Editing a minibinder against a Brevundimonas response regulator

Our target was a two-component response regulator from Brevundimonas, or possibly one domain of it: MRVLVVEDETLVLFTLEAELTRAGFEVVMASDPAGARARLDEEGADLSGLVVDLNLSAEETGFDVSRHARTVNPDVTVIYISGNDPSQWADQGVKDSVFFAKPVLSAEVAKALQSRIG

The starting binder was: QSEKEKERELEREVTYEQQVAVEILLSYARKGNNKKYGLSPSSVKKLKKQRKRLKKRSKKLNKQ

Predicted starting complex, target first:
């Protein structure tokens, strides 16, 4: 099972990658929306999951990334992580997505991916 | 105050997870074998600042 993690903070990206790898996922990483889009264009059809931080420092948002992911693979599991309240996710989140407010343990993200991918 | 206690415990667990991670990343930077995570001198400086913040946060969370 291959998943893309989009996070611009190296510490957070490392913790997610490490735990998802431990959980048996093949992890692809991007640090911004442009990098995420490139990975989606290259191999997005083979991605089972997307984990995207909504607090990226760019004009494109995590919602832009998730919408693009769903055009490439309509069945991709989407998980959002945010330091903000869930109101934007309620308005802009892709259908059947999961939202985690920070702080969140990387193990909880991995559990959510495992339960929804399949 | 069960919900507040659960939130504080969650914060402790996340803080510990990040403390472990930052030490591993700084170890990779010292060995010079970490292109996977893009550890430039500026990102190493940021990681050292995060390490200090995490230690202070851990002390505050463990005060009771």
């Amino acid at each position: 099972m291959r998943v893309l993690v989009v996070e611009d903070e190296t510490l957070v990206l490392f913790t997610l990658e490490a735990e998802l790898t431990r959980a048996g996922f093949e992890v692809v990483m991007a640090s911004d929306p442009a990098g995420a889009r490139a990975r989606l264009d290259e191999e997005g059809a083979d991605l089972s999951g997307l984990v995207v931080d909504l607090n990226l420092s760019a004009e494109e948002t995590g919602f832009d990334v998730s919408r693009h992911a769903r055009t490439v693979n309509p069945d991709v599991t989407v998980i959002y992580i945010s330091g903000n309240d869930p109101s934007q996710w309620a308005d802009q989140g892709v259908k059947d997505s999961v939202f985690f407010a920070k702080p969140v343990l990387s193990a909880e993200v991995a559990k959510a991916l495992q339960s929804r991918i399949g | 105050q069960s919900e507040k206690e659960k939130e504080r415990e969650l914060e402790r667990e996340v803080t510990y997870e990040q403390q472990v991670a930052v030490e591993i990343l700084l170890s990779y930077a010292r060995k010079g074998n970490n292109k996977k995570y893009g550890l430039s001198p500026s990102s190493v400086k940021k990681l050292k600042k995060q390490r200090k913040r995490l230690k202070k946060r851990s002390k505050k969370l463990n005060k009771q």

Every structure and binding outcome here came from prediction, not measurement.

The first trial made the binder edits E17→Q + V22→L + K36→I. Their predicted effect was to reduce binding sharply relative to the reference, the best design so far, which remained the starting one. In the first helix, binder E17 had rested against target T15 and hydrogen-bonded to target S106, including its backbone. Glutamine only grazed target L105. In the loop, isoleucine gave up K36's salt bridge to the target's own E17, while L22 still met target L11. The lost polar contacts were a plausible cause.

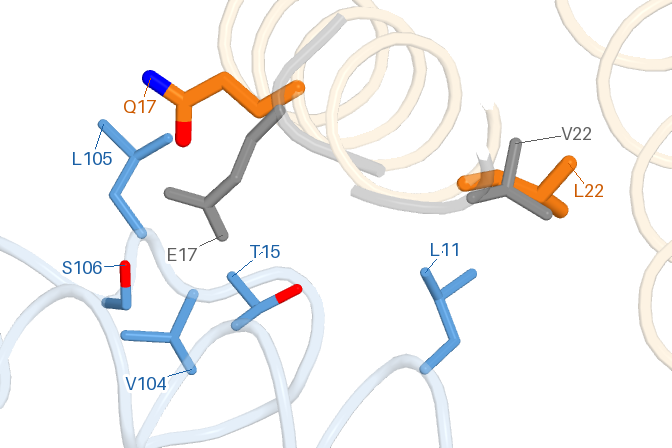
E17→Q + V22→L are shown near target L11, T15, L105 and S106, with old side chains gray, new ones orange and target residues blue. Each close-up shows one of several predicted models, with close polar atoms joined by dashes; the text counts only contacts that most of the models share.

The second trial was Q1→P + E13→A + S42→A. If tested, it was expected to come out level with the reference, and it was not kept. Binder positions 1 and 42 made no lasting contact with the target. Alanine at 13 lay against target L105 as glutamate had, suggesting that this contact needed neither length nor charge.

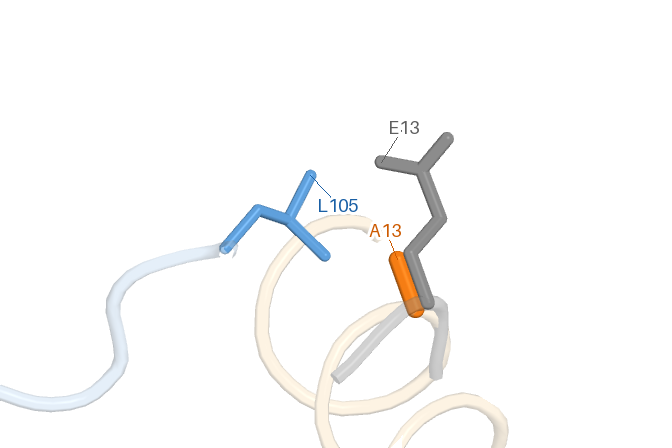
E13→A is shown beside target L105.

The third trial was L10→I + Q18→Y + V22→Y. With these edits, the target was predicted to be held far more weakly, so the reference stood. Binder L10 had nestled against target P103 and L105, which isoleucine hardly reached. Y18 touched target T15 instead of L11, Y22 stayed on L11, and binder Q50 lost its hydrogen bond to target E9. Two new rings a helical turn apart may have disturbed the fit, as may the altered branching at 10.

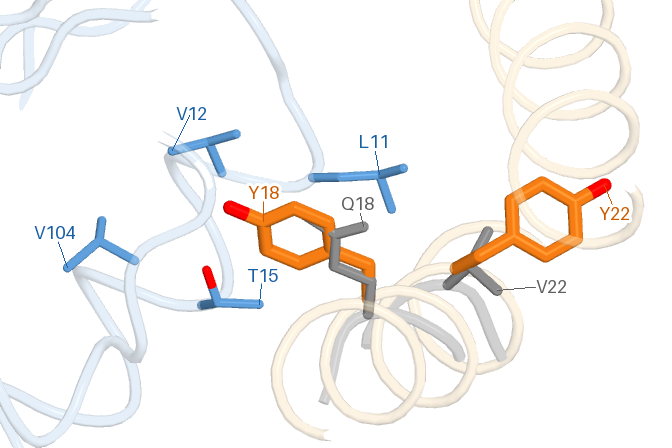
Q18→Y + V22→Y are shown with target L11, V12, T15 and V104.

The fourth trial, E13→L + Q18→Y + K36→V, did essentially nothing to predicted binding and was set aside. Binder L13 still met target L105, and Y18 spread over target L11, V12 and T15. Valine at 36 lost the salt bridge, and binder L25 left target T10. Either those losses cost little or the new side chains made up for them. Evidently, tyrosine at 18 could be accommodated.

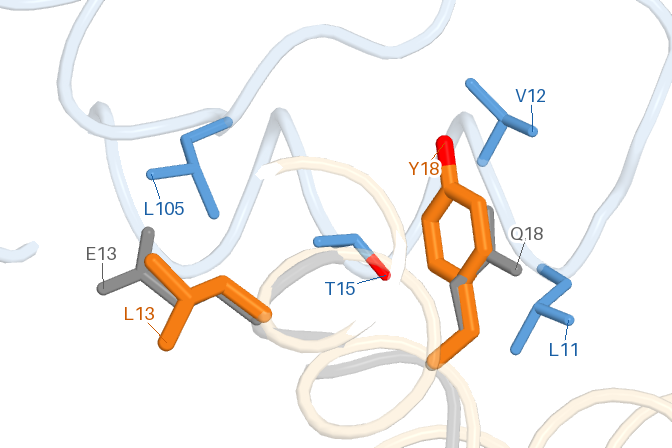
Q18→Y + E13→L are shown with target L11, V12, T15 and L105.

The fifth trial, L10→V + A21→T + L54→V, was expected to come out far behind the reference and was dropped. Binder A21 had sat against target F14, L10 against target P103 and L105, and L54, in the second helix, at the edge of target L11. The variant could not be placed reliably, leaving no new contacts to read. Branched threonine may have crowded F14, or the shorter valine at 10 may have fallen short of its partners.

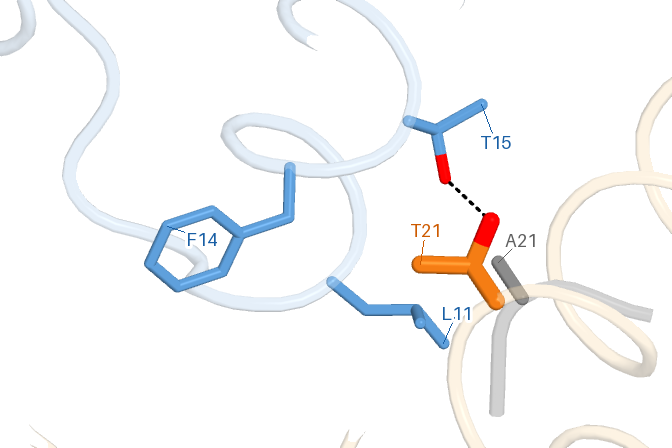
A21→T is shown among target L11, F14 and T15.

The sixth trial was L10→V + Q18→I + L25→N. Adopting it would have loosened the predicted grip greatly, so nothing carried forward. No dependable complex emerged. Binder L25 had covered target T10, L11 and F14, and polar asparagine seemed a poor match for that largely oily patch. However, the edits at 10 and 18 also altered contacting residues, so the blame could not be assigned.

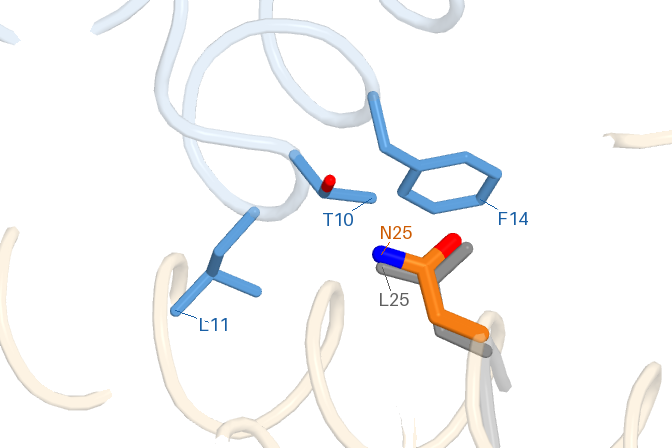
L25→N is overlaid on the earlier design's pose, near target T10, L11 and F14.

The seventh trial, E13→F + A21→L, greatly reduced computed binding and was discarded. Its position on the target was uncertain. Binder position 13, beside target L105, had already accepted alanine and leucine, so the likelier problem was leucine's bulk where A21 had met target F14. The ring at 13 could not be cleared, though.

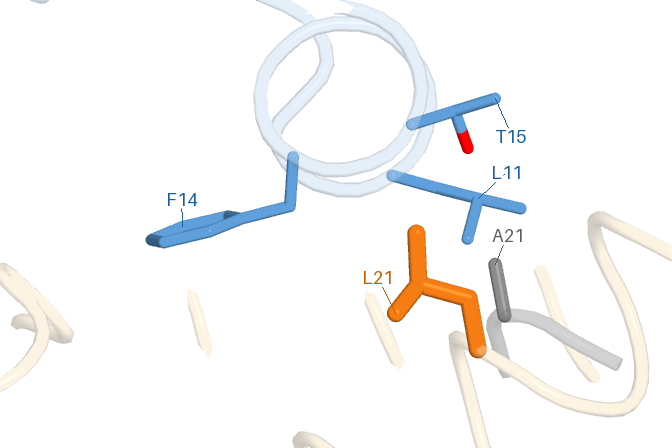
A21→L is shown with target L11, F14 and T15.

The eighth trial was I24→L + Y28→D + L54→Y. In a test, it was expected to trail the reference by a wide margin, and it went no further. Binder I24 had pressed on target F14, Y28 had brushed the same ring, and L54 had brushed target L11. No trustworthy arrangement was found for the variant. Reshaping the cover over F14 and putting a charge beside it may have hurt, as may the larger residue at 54.

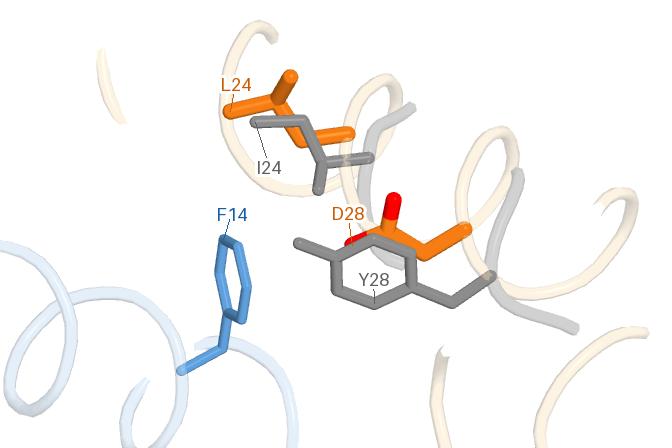
I24→L + Y28→D are shown around target F14.

The ninth trial was R12→L + N33→D + S43→K. With these edits, the target was predicted to be held more tightly, and this became the reference. Binder positions 12, in the first helix, and 33, in the loop, had no stable target contact before or after. K43, in the second helix, just reached target T10, while binder Q50 stopped leaning on target L11. These small shifts did not explain the gain.

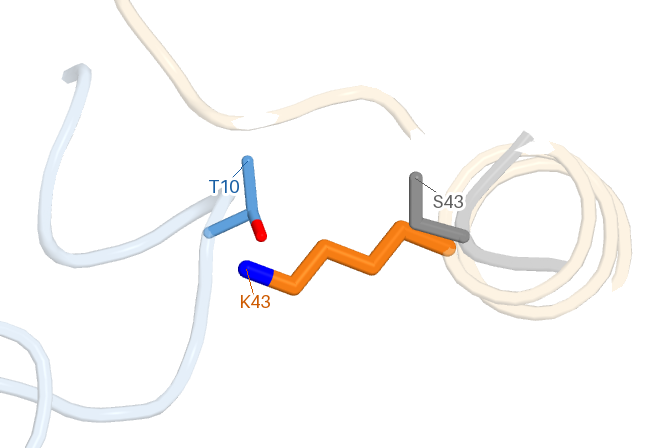
S43→K is shown near target T10.

The tenth trial, A21→L + L54→A, cut predicted binding steeply relative to the new reference and was not kept. Again, a variant with leucine at 21 had no reliable placement, consistent with too little room beside target F14. Binder L54 had only skimmed target L11, but shortening it might have weakened the binder's own fold.

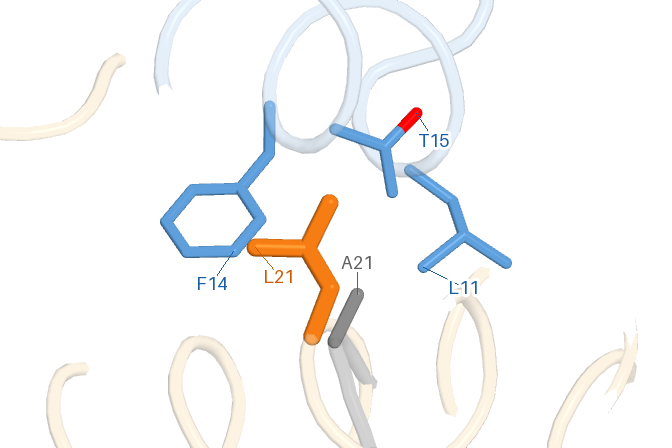
A21→L is overlaid on the earlier design's pose, beside target L11, F14 and T15.

The eleventh trial, E3→A + E13→A + A21→G, was expected to come out ahead of the reference, and it took over that role. Binder position 3 stayed clear of the target, and A13 kept the contact with target L105. Where A21 had pressed on target F14, glycine lightly touched target L11, F14 and T15. Glycine usually costs a helix some stability, but removing the methyl group may have let this one settle more comfortably. That edit was never tried alone.

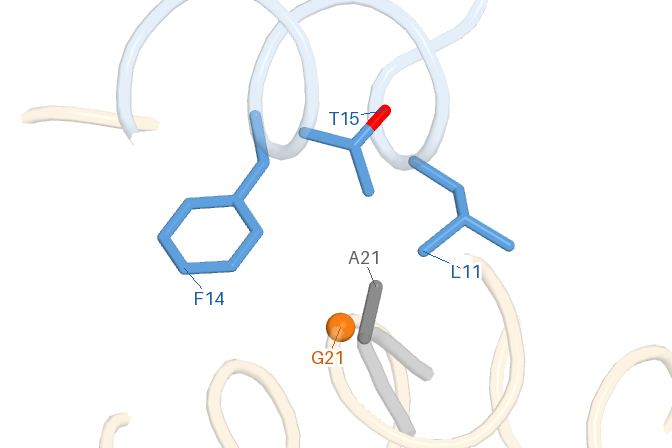
A21→G is shown facing target L11, F14 and T15.

The twelfth trial was L12→K + A13→E + Y28→M. Had it been adopted, the modelled hold would have been about equally tight, so the reference stayed. Binder position 12 remained off the target, and glutamate at 13 met target L105 as alanine had. Y28 by now rested on target F14, and methionine lost that contact, suggesting that the tyrosine was dispensable.

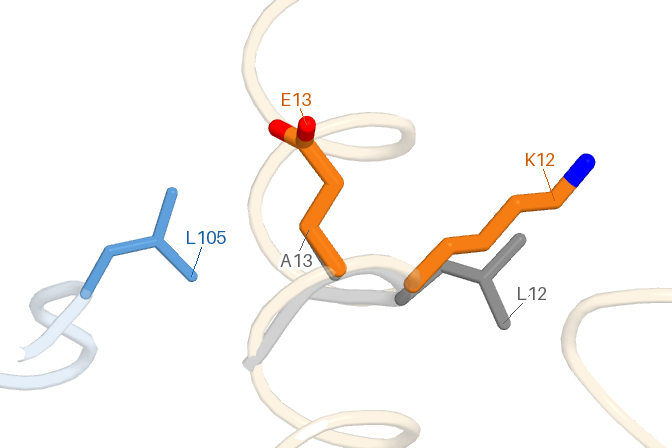
A13→E + L12→K are shown with target L105.

The thirteenth trial, K36→Q + L39→R + L54→K, lowered predicted binding drastically and was rejected. No convincing complex was obtained. Neutral glutamine could not reproduce binder K36's salt bridge to target E17, but that loss had been tolerated with valine. Suspicion therefore also fell on the two binder leucines, lightly touching target T10 and L11, whose replacement by charged residues may have unsettled the fold.

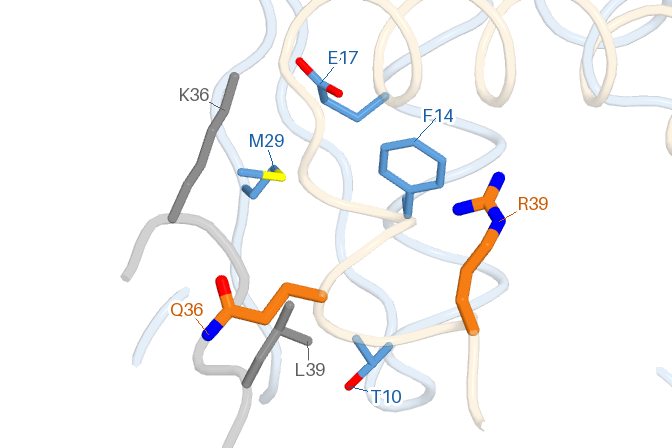
K36→Q + L39→R are overlaid on the earlier design's pose, with target T10, F14, E17 and M29.

The fourteenth trial was Y28→R + K36→R + K43→R. If tested, it was expected to finish behind the reference, and it was left out. Each arginine kept its predecessor's role: R28 lay on target F14, R36 paired with target E17 and touched M29, and R43 grazed target T10. Binder Y37 even gained a contact with target L13. The contacts offered no explanation for the decline.

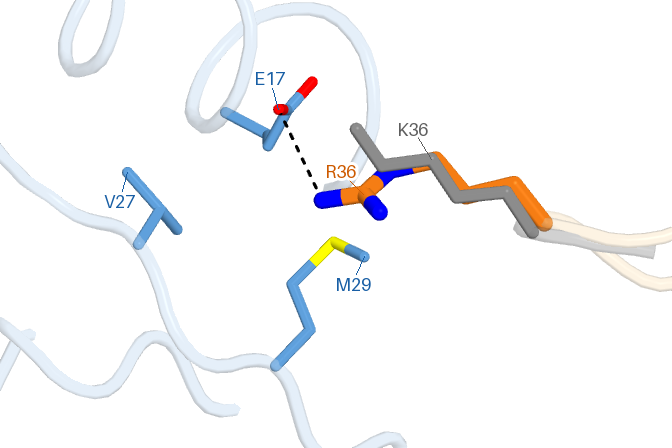
K36→R is shown with target E17, V27 and M29.

The fifteenth trial was N34→T + S40→T. The target was predicted to be held more tightly, and both edits entered the reference. Neither of these binder loop positions engaged the target before or after. Threonine may have steadied the loop carrying K36 and Y37, but the contacts could not show that.

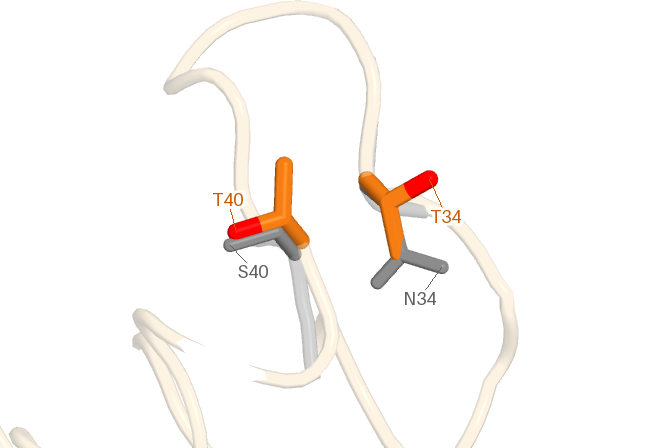
N34→T + S40→T are shown on the binder, with no target residue near enough to draw.

The sixteenth trial, E17→V + V22→L + K43→Q, severely reduced modelled binding and was dropped. The variant's placement was unresolved, but valine could not have made binder E17's side-chain hydrogen bonds to target S106. This echoed the first trial, although both also put leucine at 22, beside target L11, so the two effects remained entangled. Binder K43 had made only slight contact with target T10.

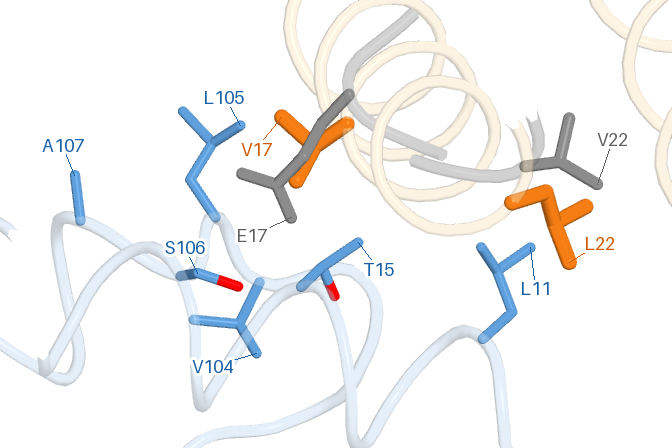
E17→V + V22→L are shown near target L11, T15, L105 and S106.

The seventeenth trial, Y37→A + L47→D, was expected to land far behind the reference, which stood. No reliable bound structure resulted. Binder Y37 had lain against target F14, E17 and M29 and hydrogen-bonded to that glutamate, and alanine offered neither ring nor hydroxyl. Binder L47 had scarcely reached target L11, but aspartate there could also have destabilized the second helix.

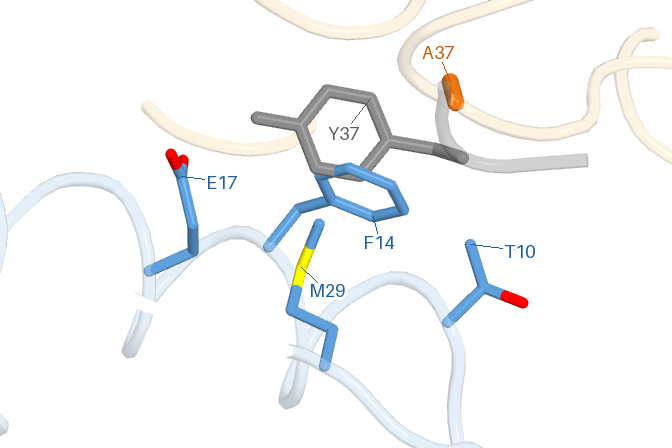
Y37→A is shown with target T10, F14, E17 and M29.

The eighteenth trial was K6→R + E11→M + Q18→N. With these edits, the target was predicted to be held about as tightly, and they were not adopted. Binder position 6 stayed out of contact, and asparagine at 18 still reached target L11. Methionine at binder position 11 settled on target P103, which glutamate had only brushed, yet the fuller contact brought no net gain.

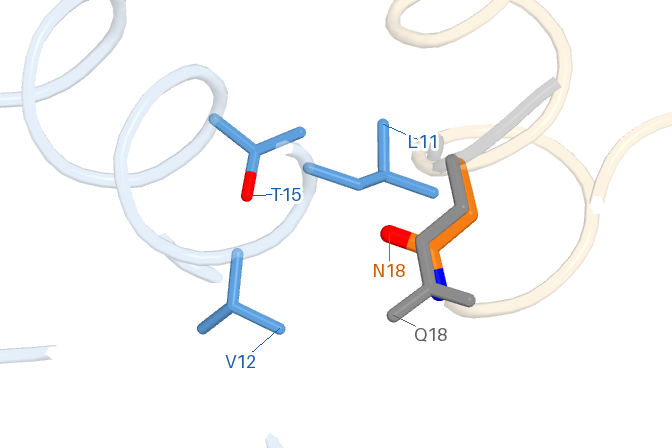
Q18→N is shown beside target L11, V12 and T15.

The nineteenth trial, E7→R + Q18→N + G38→D, left predicted binding essentially unchanged, and the reference was retained. Binder positions 7 and 38 changed charge without engaging the target. N18 again met target L11, supporting the idea that a shorter amide could serve there.

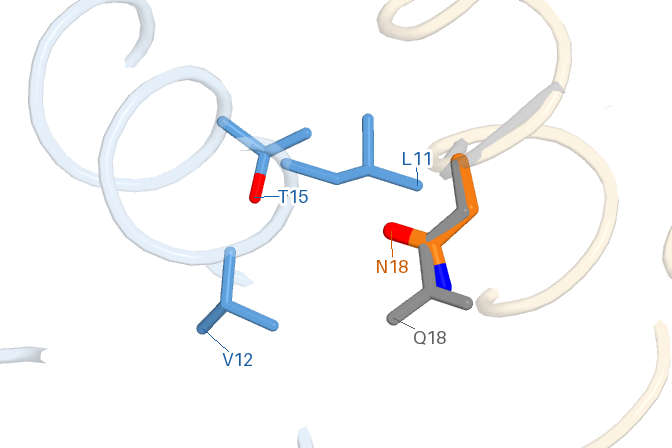
Q18→N is shown with target L11, V12 and T15.

The best design overall came from the fifteenth trial and was predicted to bind far better than the start. It carried E3→A + R12→L + E13→A + A21→G + N33→D + N34→T + S40→T + S43→K, giving this sequence: QSAKEKERELELAVTYEQQVGVEILLSYARKGDTKKYGLTPSKVKKLKKQRKRLKKRSKKLNKQ

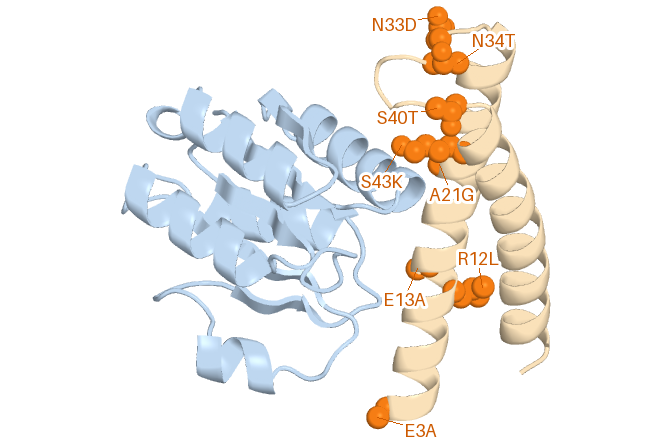
The whole final complex is shown with the target pale blue, the binder pale orange and the side chains that differ from the start as orange spheres.

So what did this target want? The predictions favored a helix with a mostly nonpolar face: binder L10 and V14 on the target's P103 to L105 loop, V22 on target L11, I24 on target F14, and L25 spanning target T10, L11 and F14. Within that face, they favored a tiny residue at 21, glycine or alanine. Around it, the best design kept polar anchors, with binder E17 bonded to target S106, binder Y37 and K36 to target E17, and binder Q50 to target E9. The lysine's salt bridge appeared negotiable, binder positions 13 and 18 accepted varied side chains, and some gains came from residues with little or no target contact.

The predictions disfavored variants with more bulk at binder positions 21 or 22, isoleucine or valine at 10, a polar residue at 25, loss of E17 or Y37, or replacement of the leucines at 39, 47 and 54. Because those edits always came with others, each warning remained an inference.